# Questions for a Minibinder on a TetR-Family Regulator

The target is a bacterial transcriptional regulator of the TetR family, a family best known for DNA-binding repressors. The chain used here may be only one domain of it.

Target sequence: MARWEPNARERLVRSAVELFAEQGYEATTVTEIAERAGGLTKTTFFRHFADKREVLFAGQEIHGRIVAEAIAEAPASATPLEMVGLALDGLASSFTEDRRDIGRKLRTVVAHSAELQERSAAKRAALSETMARALRTHGVSELVADLAADLGVRAFYRAFDQWASSADSRTLVEYVPAVFSELKTAVSVLE

The binder is a 63-residue minibinder, and this is its starting sequence.

Starting binder sequence: FFFPFYFFDEEEFRRQRKEIKEIYEKYGGQFPEEVREILKEMSETDSVARFLKLMRRLMKALQ

Co-folded model of the target and the binder:
């Protein structure tokens, strides 16, 4: 395989997370992020991101695309929850083991900023809407699509939290189905 | 409560697909049939979801 080198966009994201963890979100400037990312400029930063906050949410567009494509490609026989499971597997596949440490740092950074918590909630809602829309296009009724998408997004965040905070060898791809199964079982108990 | 956010984007998808295509064209005959078929499919797909699924299959097949 050819040697992998992080692109400017990835270097900017890594540098931002590290600096936010070291000195705080509010105290960190775009110029500092760019310099830490290998002597890049503020102009280069803004070519990739609208503002400092958005550097932490760079994957939102491709994550939505993965979810929508996985559902569109689901077998005709798949139930709504099976389609959601395929979407979560696709999404989890975009996270490599080397991203676990960054994920842990991000948890800490977001926990200390109301602004980032609000933005994270908005990303979560957008992902759920994208998933529900894909399910509706596949023929799932509106209420069922909304519920299945919400359950799926909750399962993903719970799985990610467990994965990022754990020391075991399980991958995010392995965590997701276990957590999704637990949530499906939990729903049956509500009766 | 937080969401990880960046790891794989559109530009990275296109770059990896191009690398896979180059490997397939230059070295495809040197791989077992299973691996060669996976590389071919990866080089041709416009679906990010399918590409990631195939990448996982490829890594498994290379073990």
């Amino acid at each position: 395989m050819a040697r992998w080198e992080p692109n400017a966009r990835e270097r900017l994201v890594r540098s931002a997370v590290e600096l936010f963890a070291e000195q705080g979100y509010e105290a960190t400037t775009v110029t500092e992020i760019a310099e830490r990312a290998g002597g890049l400029t503020k102009t280069t930063f803004f070519r990739h991101f609208a503002d400092k906050r958005e550097v932490l949410f760079a994957g939102q567009e491709i994550h939505g695309r993965i979810v929508a494509e996985a559902i569109a490609e689901a077998p005709a026989s798949a139930t709504p929850l099976e389609m959601v499971g395929l979407a979560l597997d696709g999404l989890a596949s975009s996270f490599t083991e080397d991203r676990r440490d960054i994920g842990r740092k991000l948890r800490t950074v977001v926990a200390h900023s109301a602004e980032l918590q609000e933005r994270s909630a908005a990303k979560r809602a957008a992902l759920s809407e994208t998933m529900a829309r894909a399910l509706r296009t596949h023929g799932v009724s509106e209420l069922v699509a909304d519920l299945a998408a919400d359950l799926g997004v909750r399962a993903f965040y719970r799985a990610f939290d467990q994965w990022a905070s754990s020391a075991d060898s399980r991958t995010l791809v392995e965590y997701v189905p276990a957590v999704f199964s637990e949530l499906k079982t939990a729903v049956s108990v509500l009766e | 409560f937080f969401f990880p956010f960046y790891f794989f984007d559109e530009e990275e998808f296109r770059r990896q697909r191009k690398e896979i295509k180059e490997i397939y064209e230059k070295y495809g005959g040197q791989f077992p049939e299973e691996v060669r078929e996976i590389l071919k499919e990866m080089s041709e797909t416009d679906s990010v979801a399918r590409f990631l699924k195939l990448m996982r299959r490829l890594m498994k097949a290379l073990q």

## The site before any mutation

The target's surface here is mostly helical, and it mixes two characters. Greasy patches come from the target's Val13, Ile62, Ile66, Ala70 and Ile102. Around them sit charges of both signs: Arg9, Arg14, Arg65 and Arg99 are positive, while Glu10, Glu69, Glu73, Asp89 and Asp98 are negative.

The starting binder meets this surface with two stretches. In its N-terminal loop, Tyr6 rests against the target's Glu10, Arg99 and Ile102, and Asp9 forms a salt bridge with Arg9. At the start of its first helix, binder Glu10 covers the target's Ile62 and pairs with Arg65. The second stretch runs from Asp46 into the third helix, where Val48, Ala49 and Leu52 cover Ile66 and its neighbours, Ser47 hydrogen-bonds to Glu73, and Arg56 pairs with Asp89.

Both the structures and the outcomes below are computed, not measured in a laboratory. Each mutant is compared with the running best, which at first is the starting binder.

## F5S and Y6I

Q: How does binding shift, if at all, when the binder carries F5S and Y6I?

A: It is predicted to shift upward, and this mutant becomes the running best. Phe5 had no steady partner on the target; Ser5 hydrogen-bonds to the target's Glu10, and its backbone bonds to Thr96. Tyr6 leaves Glu10, Arg99 and Ile102, while Ile6 settles against Arg14 and Asp98, with a backbone hydrogen bond to Arg99. The binder's pose also moves. A small polar residue probably suits the spot beside Glu10 better than a greasy ring, though the two mutations arrive together.

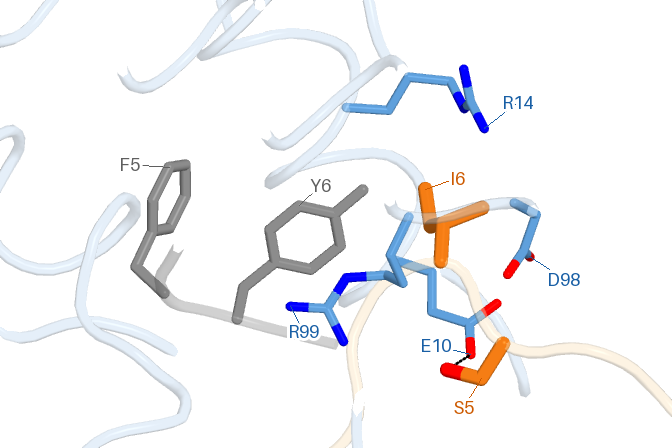
Close-up of F5S and Y6I, with the old side chains gray, the new ones orange and the target's Glu10, Arg14, Asp98 and Arg99 blue. Here and below, any dashes link polar atoms that lie close in one sampled model; a bond that most other predictions lack is treated as absent in the text.

## F31Y and M59E

Q: Is binding to the target worse or better with F31Y and M59E?

A: Neither; it is predicted to stay about the same, so the running best is kept. Residue 31 lies in a loop and residue 59 in the third helix, and neither touches the target steadily before or after. Changing side chains that face away from the partner would be expected to matter little. The pose does move slightly, and Phe7 trades the target's Ala58 for Ile102.

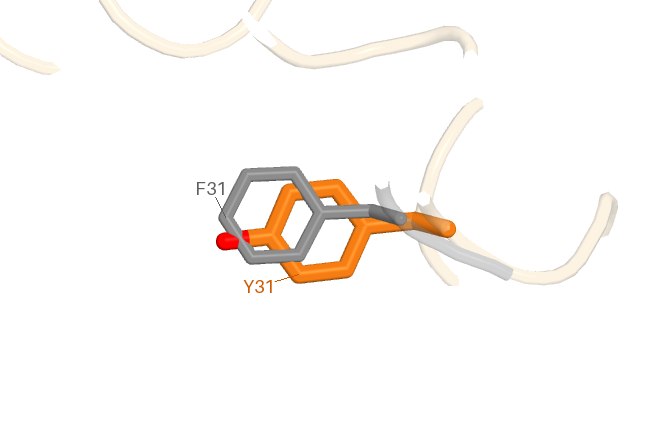
Close-up of F31Y, where no target residue is close enough to be drawn.

## F7L, E12M, F13M and L52I

Q: Could you say whether F7L, E12M, F13M and L52I together are a favourable change for binding the target?

A: No, unfavourable: the prediction is far worse, and the running best stands. Phe7 had reached the target's Arg9, Val13, Ala58, Gly59 and Arg99; Leu7 keeps only Val13 and Ala58. Met12 now meets Trp4, Met13 loses a slight contact with Ile62 and Arg65, and Ile52 keeps Ile66 but gives up Ser93 and Ser94. The interface has thinned in several places at once, which may be the cost, but no single mutation can be blamed.

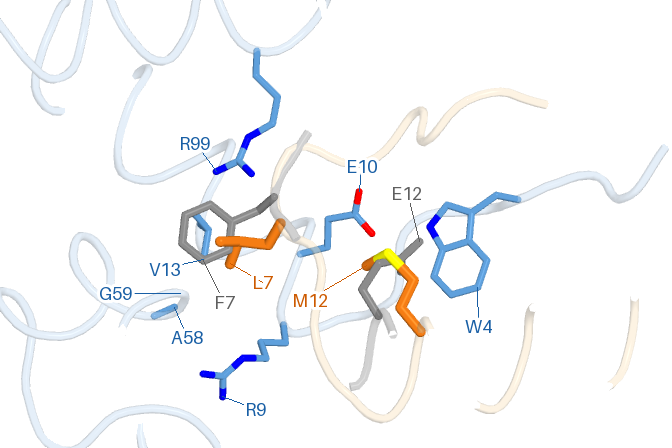
Close-up of F7L and E12M, with the target's Trp4, Arg9, Glu10, Val13, Ala58, Gly59 and Arg99.

## F7M and S47D

Q: Would F7M with S47D likely compromise the binder's hold on the target?

A: Yes, the hold is predicted to be far weaker, and the running best is unchanged. Met7 keeps only Val13 of the five target residues that Phe7 touched. Ser47 had hydrogen-bonded to the target's Glu73; Asp47 instead sits near both Glu69 and Glu73. Placing a negative charge beside two others is probably unwelcome. The pose moves too, and Ser5 loses its bond to Glu10, so the share owed to each mutation stays open.

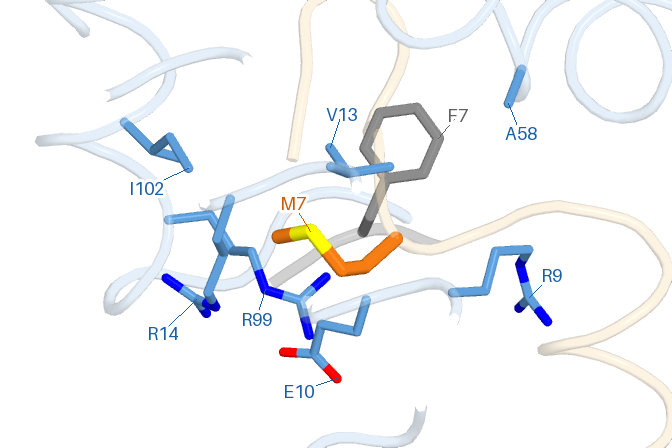
Close-up of F7M, with the target's Arg9, Glu10, Val13, Arg14, Ala58, Arg99 and Ile102.

## P4N, F13Q, D46Q and A49L

Q: Tell me, what do P4N, F13Q, D46Q and A49L do to affinity for the target?

A: They lower it by a wide margin, according to the prediction, and the running best remains. In that design, Asp46 holds Arg65 through its backbone, and Ala49 lies against Glu69 and Ala70 with a backbone bond to Glu69. The mutant gives no placement reliable enough to read, so its new contacts are unknown. Leucine is bulkier than alanine and may crowd a close-fitting spot, but three other mutations came with it.

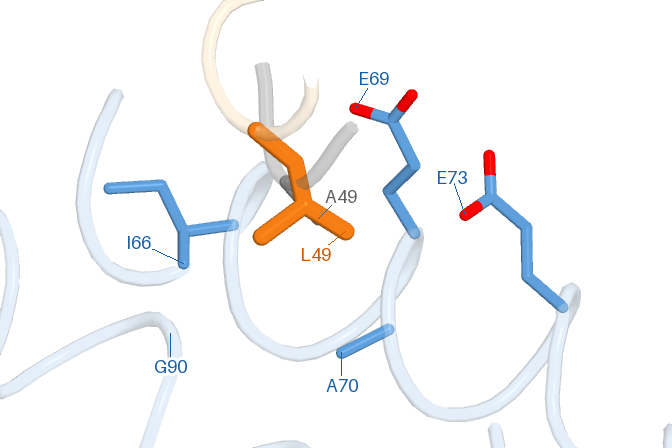
Close-up of A49L, with the target's Ile66, Glu69, Ala70, Glu73 and Gly90.

## F1R, P4K, F7I and L39M

Q: Is a mutant with F1R, P4K, F7I and L39M something I'd regret ordering, binding-wise?

A: No, binding is predicted to improve, and this mutant becomes the running best. Ile7 keeps Val13 and Ala58 while giving up Arg9, Gly59 and Arg99, so a smaller footprint at this position need not be harmful. Lys4 lightly touches the target's Glu10, Arg14 and Asp98, where its positive charge may suit the two acids. Arg1 only grazes Trp4, and residue 39 has no steady contact either way. Elsewhere, Phe8 gains Ile66. The four mutations share the credit.

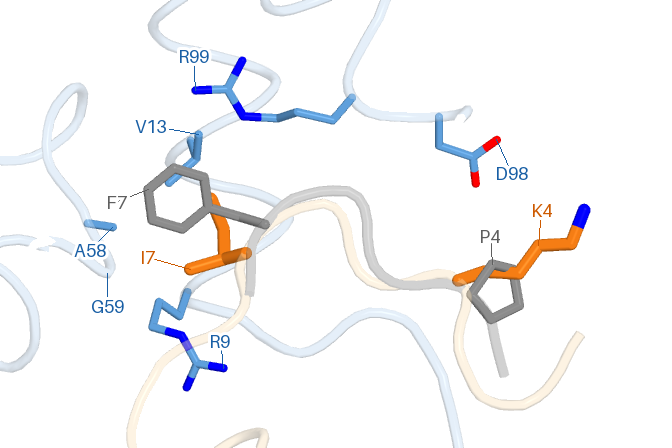
Close-up of F7I and P4K, with the target's Arg9, Val13, Ala58, Gly59, Asp98 and Arg99.

## S5R, F8I, E10R and E12S

Q: How does binding shift with S5R, F8I, E10R and E12S in the binder?

A: It is predicted to shift sharply downward, so the running best holds. Binder Glu10 had paired with the target's Arg65; Arg10 sits near that same arginine, positive beside positive, though it finds a new salt bridge with Glu61. That reversal of charge is a likely cost. Arg5 loses both hydrogen bonds made by Ser5, and Ile8 leaves Ile62, Ile66 and Ser94 for Arg9 and Glu10. Ser12 gives up only a slight touch on Asn7.

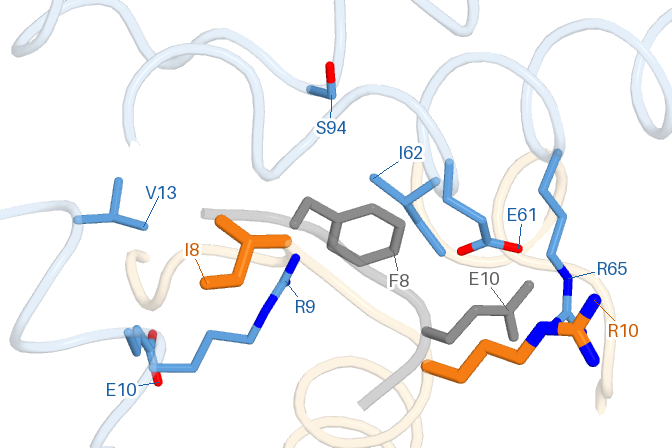
Close-up of F8I and E10R, with the target's Arg9, Glu10, Val13, Glu61, Ile62, Arg65 and Ser94.

## S5T, E10P, F13L and R15K

Q: Is binding to the target worse or better with S5T, E10P, F13L and R15K?

A: Worse, and by a large predicted margin; the running best carries on. Thr5 is close kin to serine, yet it only brushes the target's Glu10, Thr96, Asp98 and Arg99, without the earlier hydrogen bonds. Pro10 still covers Ile62 but, having no charge, cannot pair with Arg65, which probably hurts. Leu13 and Lys15 lose their predecessors' contacts, including Arg15's with Trp4. The mutations cannot be separated.

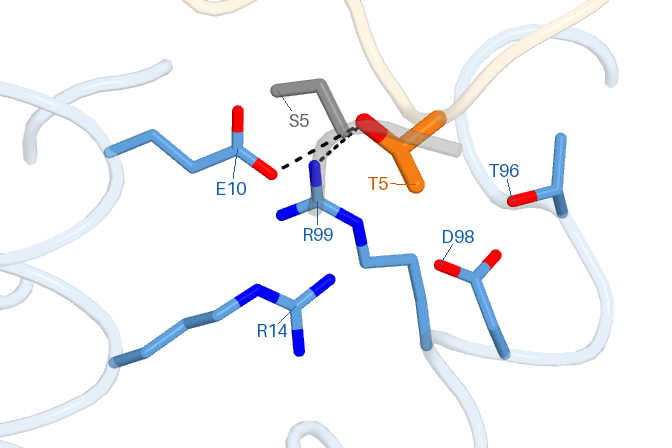
Close-up of S5T, with the target's Glu10, Arg14, Thr96, Asp98 and Arg99.

## I6A, D9A, E10L and R15Q

Q: Could you say whether I6A, D9A, E10L and R15Q make a favourable set for binding the target?

A: No, unfavourable: binding is predicted to be worse, and the running best is kept. Ile6 had spread over Glu10, Arg14, Asp98, Arg99 and Ile102; Ala6 reaches only Arg99. Ala9 and Leu10 still touch Arg9 and Ile62, but two salt bridges, to the target's Arg9 and Arg65, are gone. Losing those charge pairs is a plausible cause. Gln15 keeps Trp4, and new backbone bonds from Ile7 and Phe8 do not make up the difference.

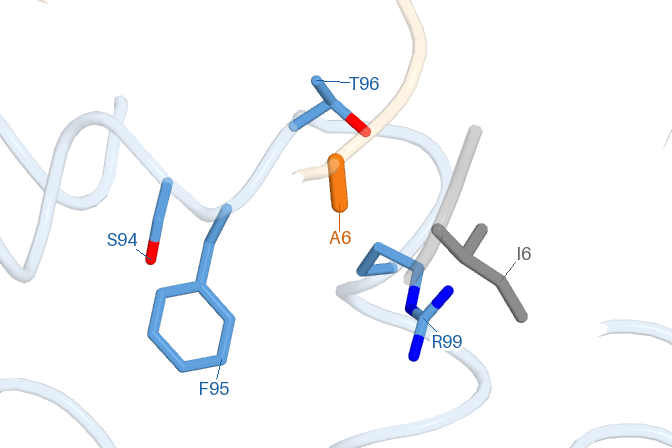
Close-up of I6A, with the target's Ser94, Phe95, Thr96 and Arg99.

## R15Y and K18A

Q: Would R15Y and K18A likely compromise the hold of the binder on the target?

A: Unlikely; the hold is predicted to stay about the same, and the running best does not change. Arg15 had rested against the target's Trp4, while Tyr15 makes slight contact with Met1 and Arg3 instead. Residue 18, also in the first helix, has no steady partner in either version, so trimming lysine to alanine there would be expected to cost little.

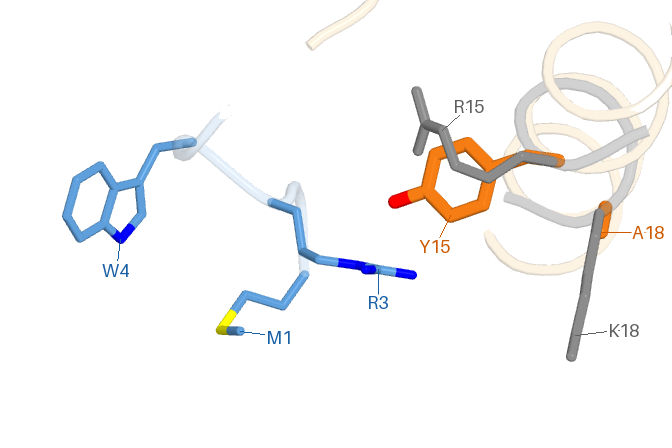
Close-up of R15Y and K18A, with the target's Met1, Arg3 and Trp4.

## R1M, F3M, F13I and S47T

Q: Tell me, what does the set R1M, F3M, F13I and S47T do to affinity for the target?

A: It is predicted to lower it greatly, leaving the running best in place. The mutated positions explain little: Met1 loses a faint touch on Trp4, Met3 still grazes Thr96, Ile13 loses slight contacts, and Thr47 keeps the bond to Glu73 while adding contact with Glu69. The larger losses are elsewhere, as the pose moves: Val48 leaves Ile62, Leu52 leaves Ser93, and Arg56 drops its bond to Ser93. Which mutation causes this is unclear.

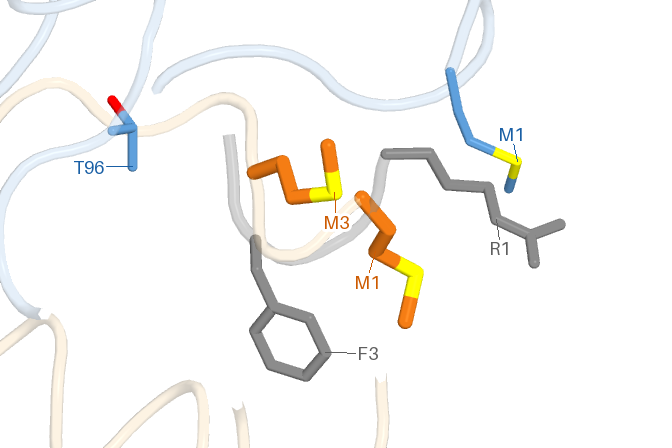
Close-up of R1M and F3M, with the target's Met1 and Thr96.

## F13Y, R15Y, K18A and M55R

Q: Is a mutant with F13Y, R15Y, K18A and M55R one I'd regret ordering, binding-wise?

A: No, it is predicted to bind better, and it becomes the running best. Tyr13 sits firmly against the target's Ile62, which Phe13 only skimmed. Tyr15 hydrogen-bonds to the backbone of Arg3. Met55 had no steady partner, but Arg55 bonds to the backbone of Ser93. R15Y and K18A made no clear difference as a pair, so the gain seems to depend on adding F13Y, M55R or both. Arginine's polar, charged end offers hydrogen bonding that methionine lacks.

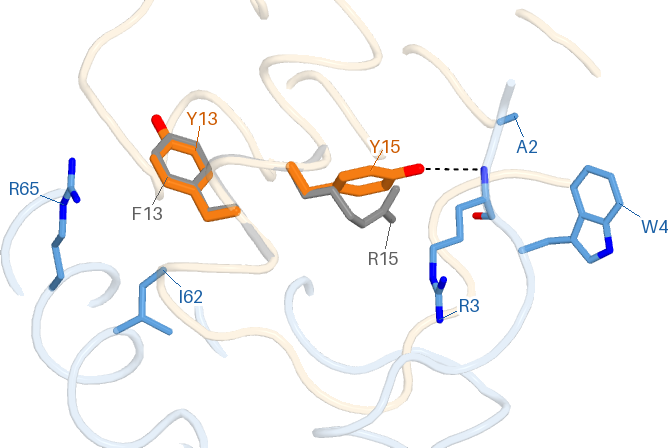
Close-up of F13Y and R15Y, with the target's Ala2, Arg3, Trp4, Ile62 and Arg65.

## E10D, V48F, A49E and R55I

Q: How does binding shift with E10D, V48F, A49E and R55I?

A: It is predicted to shift far downward, and the running best stays. All four positions were working: Glu10 on Ile62 and Arg65, Val48 on Ile62, Arg65 and Ile66, Ala49 at Glu69 and Ala70, and Arg55 on the backbone of Ser93. The mutant has no trustworthy placement, so its contacts cannot be described. Glu49 would bring a negative charge towards the target's Glu69, a likely problem, though not one that can be isolated.

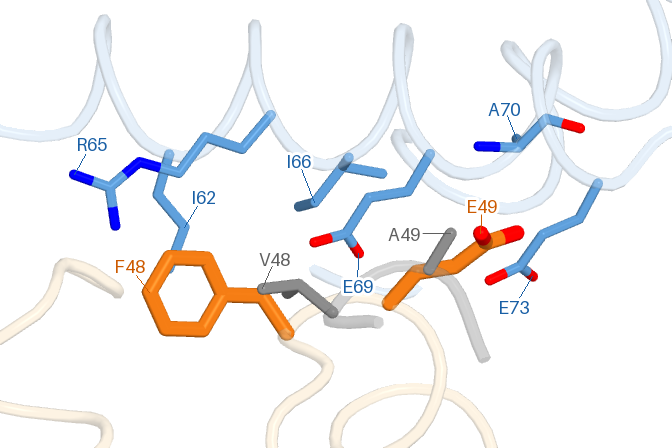
Close-up of A49E and V48F, with the target's Ile62, Arg65, Ile66, Glu69, Ala70 and Glu73.

## F3L, F8L, R50W and R56A

Q: Is binding to the target worse or better with F3L, F8L, R50W and R56A?

A: Much worse, by prediction, so the running best is retained. Arg56 had paired with Asp89 and hydrogen-bonded to Ser93; Ala56 touches nothing steadily. Losing the positive charge opposite Asp89 is a probable cost. Leu8 keeps Ile62 but not Ile66 or Ser94. Leu3 and Trp50 repeat the slight contacts of the residues they replace, with Thr96 and Glu73 respectively.

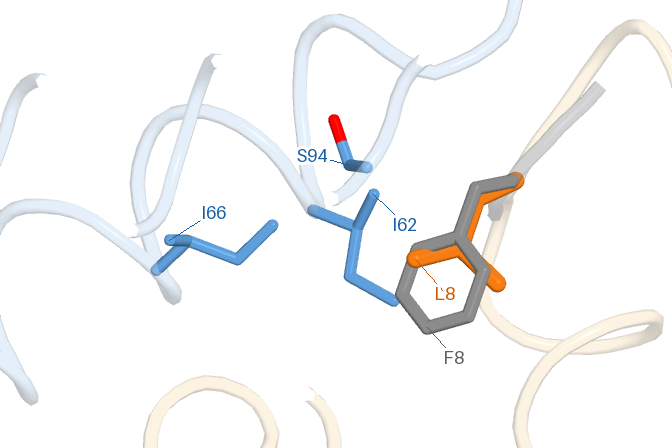
Close-up of F8L, with the target's Ile62, Ile66 and Ser94.

## F3K, S5P, F8M and E11Q

Q: Could you say whether F3K, S5P, F8M and E11Q are favourable for binding the target?

A: No, unfavourable, with a large predicted loss; the running best stands. Pro5 still touches the target's Glu10, but both of Ser5's hydrogen bonds are gone, and proline's side chain has no polar group to replace the one to Glu10. Met8 loses Ile66. Gln11 gives up the salt bridge with Arg9 and barely meets it. Lys3 swaps a faint touch on Thr96 for one on Asp98. The damage cannot be divided among them.

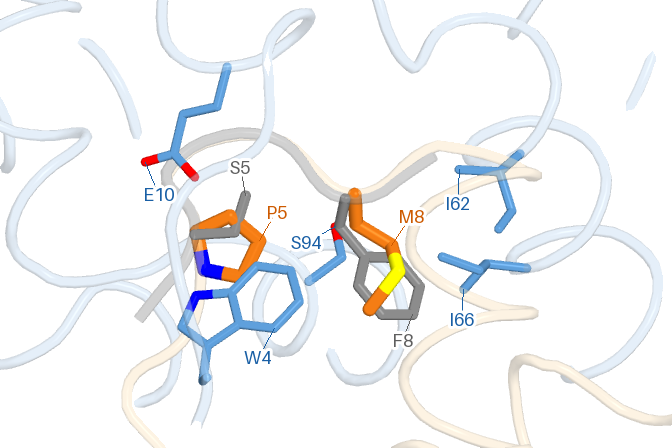
Close-up of F8M and S5P, with the target's Trp4, Glu10, Ile62, Ile66 and Ser94.

## F2L, E10D, E12K and R56K

Q: Would F2L, E10D, E12K and R56K likely compromise the binder's hold on the target?

A: Yes, the hold is predicted to be weaker, so the running best remains. Asp10 keeps the negative charge but is shorter than glutamate, and it only grazes Ile62 and Arg65, a plausible source of the loss. Lys56 still pairs with Asp89 but drops the bond to Ser93. Lys12 gains a salt bridge with the target's Glu10, which does not rescue the set. Residue 2 has no steady contact in either version.

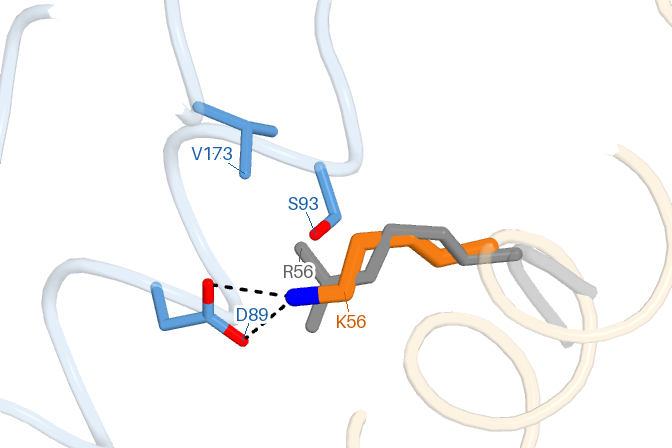
Close-up of R56K, with the target's Asp89, Ser93 and Val173.

## E11K, E12V, F31Y and E33P

Q: Tell me, what do E11K, E12V, F31Y and E33P do to affinity for the target?

A: They leave it about unchanged, by prediction, and the running best is kept. Glu11 had paired with the target's Arg9; Lys11 places a positive charge near it instead, but hydrogen-bonds to the backbone of Arg47. That new bond may offset the lost one. Val12 swaps a slight touch on Asn7 for one on Trp4. Residues 31 and 33 make no steady contact before or after.

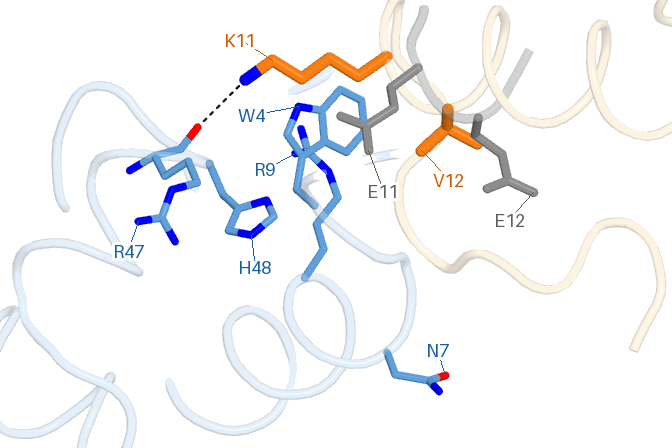
Close-up of E11K and E12V, with the target's Trp4, Asn7, Arg9, Arg47 and His48.

## S47N and V48Y

Q: Is a mutant with S47N and V48Y something I'd regret ordering, binding-wise?

A: Probably; binding is predicted to be far worse, and the running best is unchanged. The mutated residues themselves look sound: Asn47 keeps the bond to Glu73 and adds Glu69, and Tyr48 touches the same target residues as Val48. The losses are in the neighbours, where Phe8 leaves Ile66, Glu10 loses its salt bridge with Arg65, and Tyr13 leaves Ile62. Tyrosine's extra bulk may disturb them, but the contacts do not settle it.

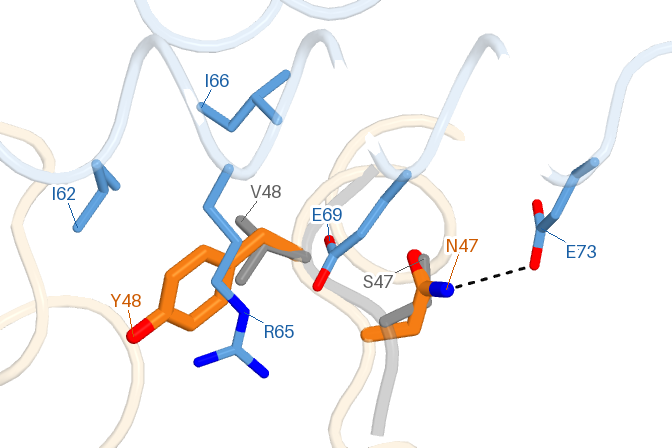
Close-up of V48Y and S47N, with the target's Ile62, Arg65, Ile66, Glu69 and Glu73.

## The overall best

The overall best is the mutant that introduced F13Y, R15Y, K18A and M55R on top of the earlier gains. It is predicted to be far better than the starting binder, with a confidently modelled interface.

Final binder sequence: RFFKSIIFDEEEYRYQRAEIKEIYEKYGGQFPEEVREIMKEMSETDSVARFLKLRRRLMKALQ

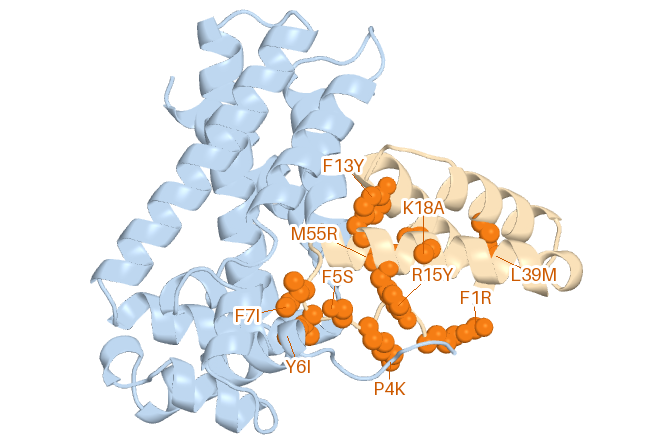
The whole final complex, with the target pale blue, the binder pale orange and the side chains that differ from the start shown as orange spheres.

## What this target wants from a binder

The predictions favor a binder that matches the target's charges and fills its greasy patches without crowding them. Most mutations came in groups, so these lessons are leanings, not proofs.

In the N-terminal loop, position 5 favors serine, bonded to the target's Glu10 and Thr96; arginine, threonine and proline all appear in losing sets. Position 6 suits isoleucine, and alanine there covers much less. Position 7 accepts isoleucine, while leucine and methionine fall in losing sets, so size alone does not explain it. Position 8 favors phenylalanine over the target's Ile62, Ile66 and Ser94.

In the first helix, glutamate at position 10 is the most consistently supported choice: it covers Ile62 and pairs with Arg65, and every set that replaces it does worse. Position 13 leans towards an aromatic residue, with tyrosine in the best design. Position 11 is more forgiving, since lysine is tolerated in one set.

In the loop before the third helix and along that helix, small residues seem best: serine at 47, valine at 48 and alanine at 49. Arginine at 55 and 56 serves Ser93 and Asp89, and lysine at 56 keeps only part of that.

What to avoid follows from this: negative charge near the target's Glu69 and Glu73, positive charge facing Arg65, and bulk at positions 48 and 49. Positions with no steady contact, such as 18 and 31, appear free to vary, but are unlikely to bring much gain on their own.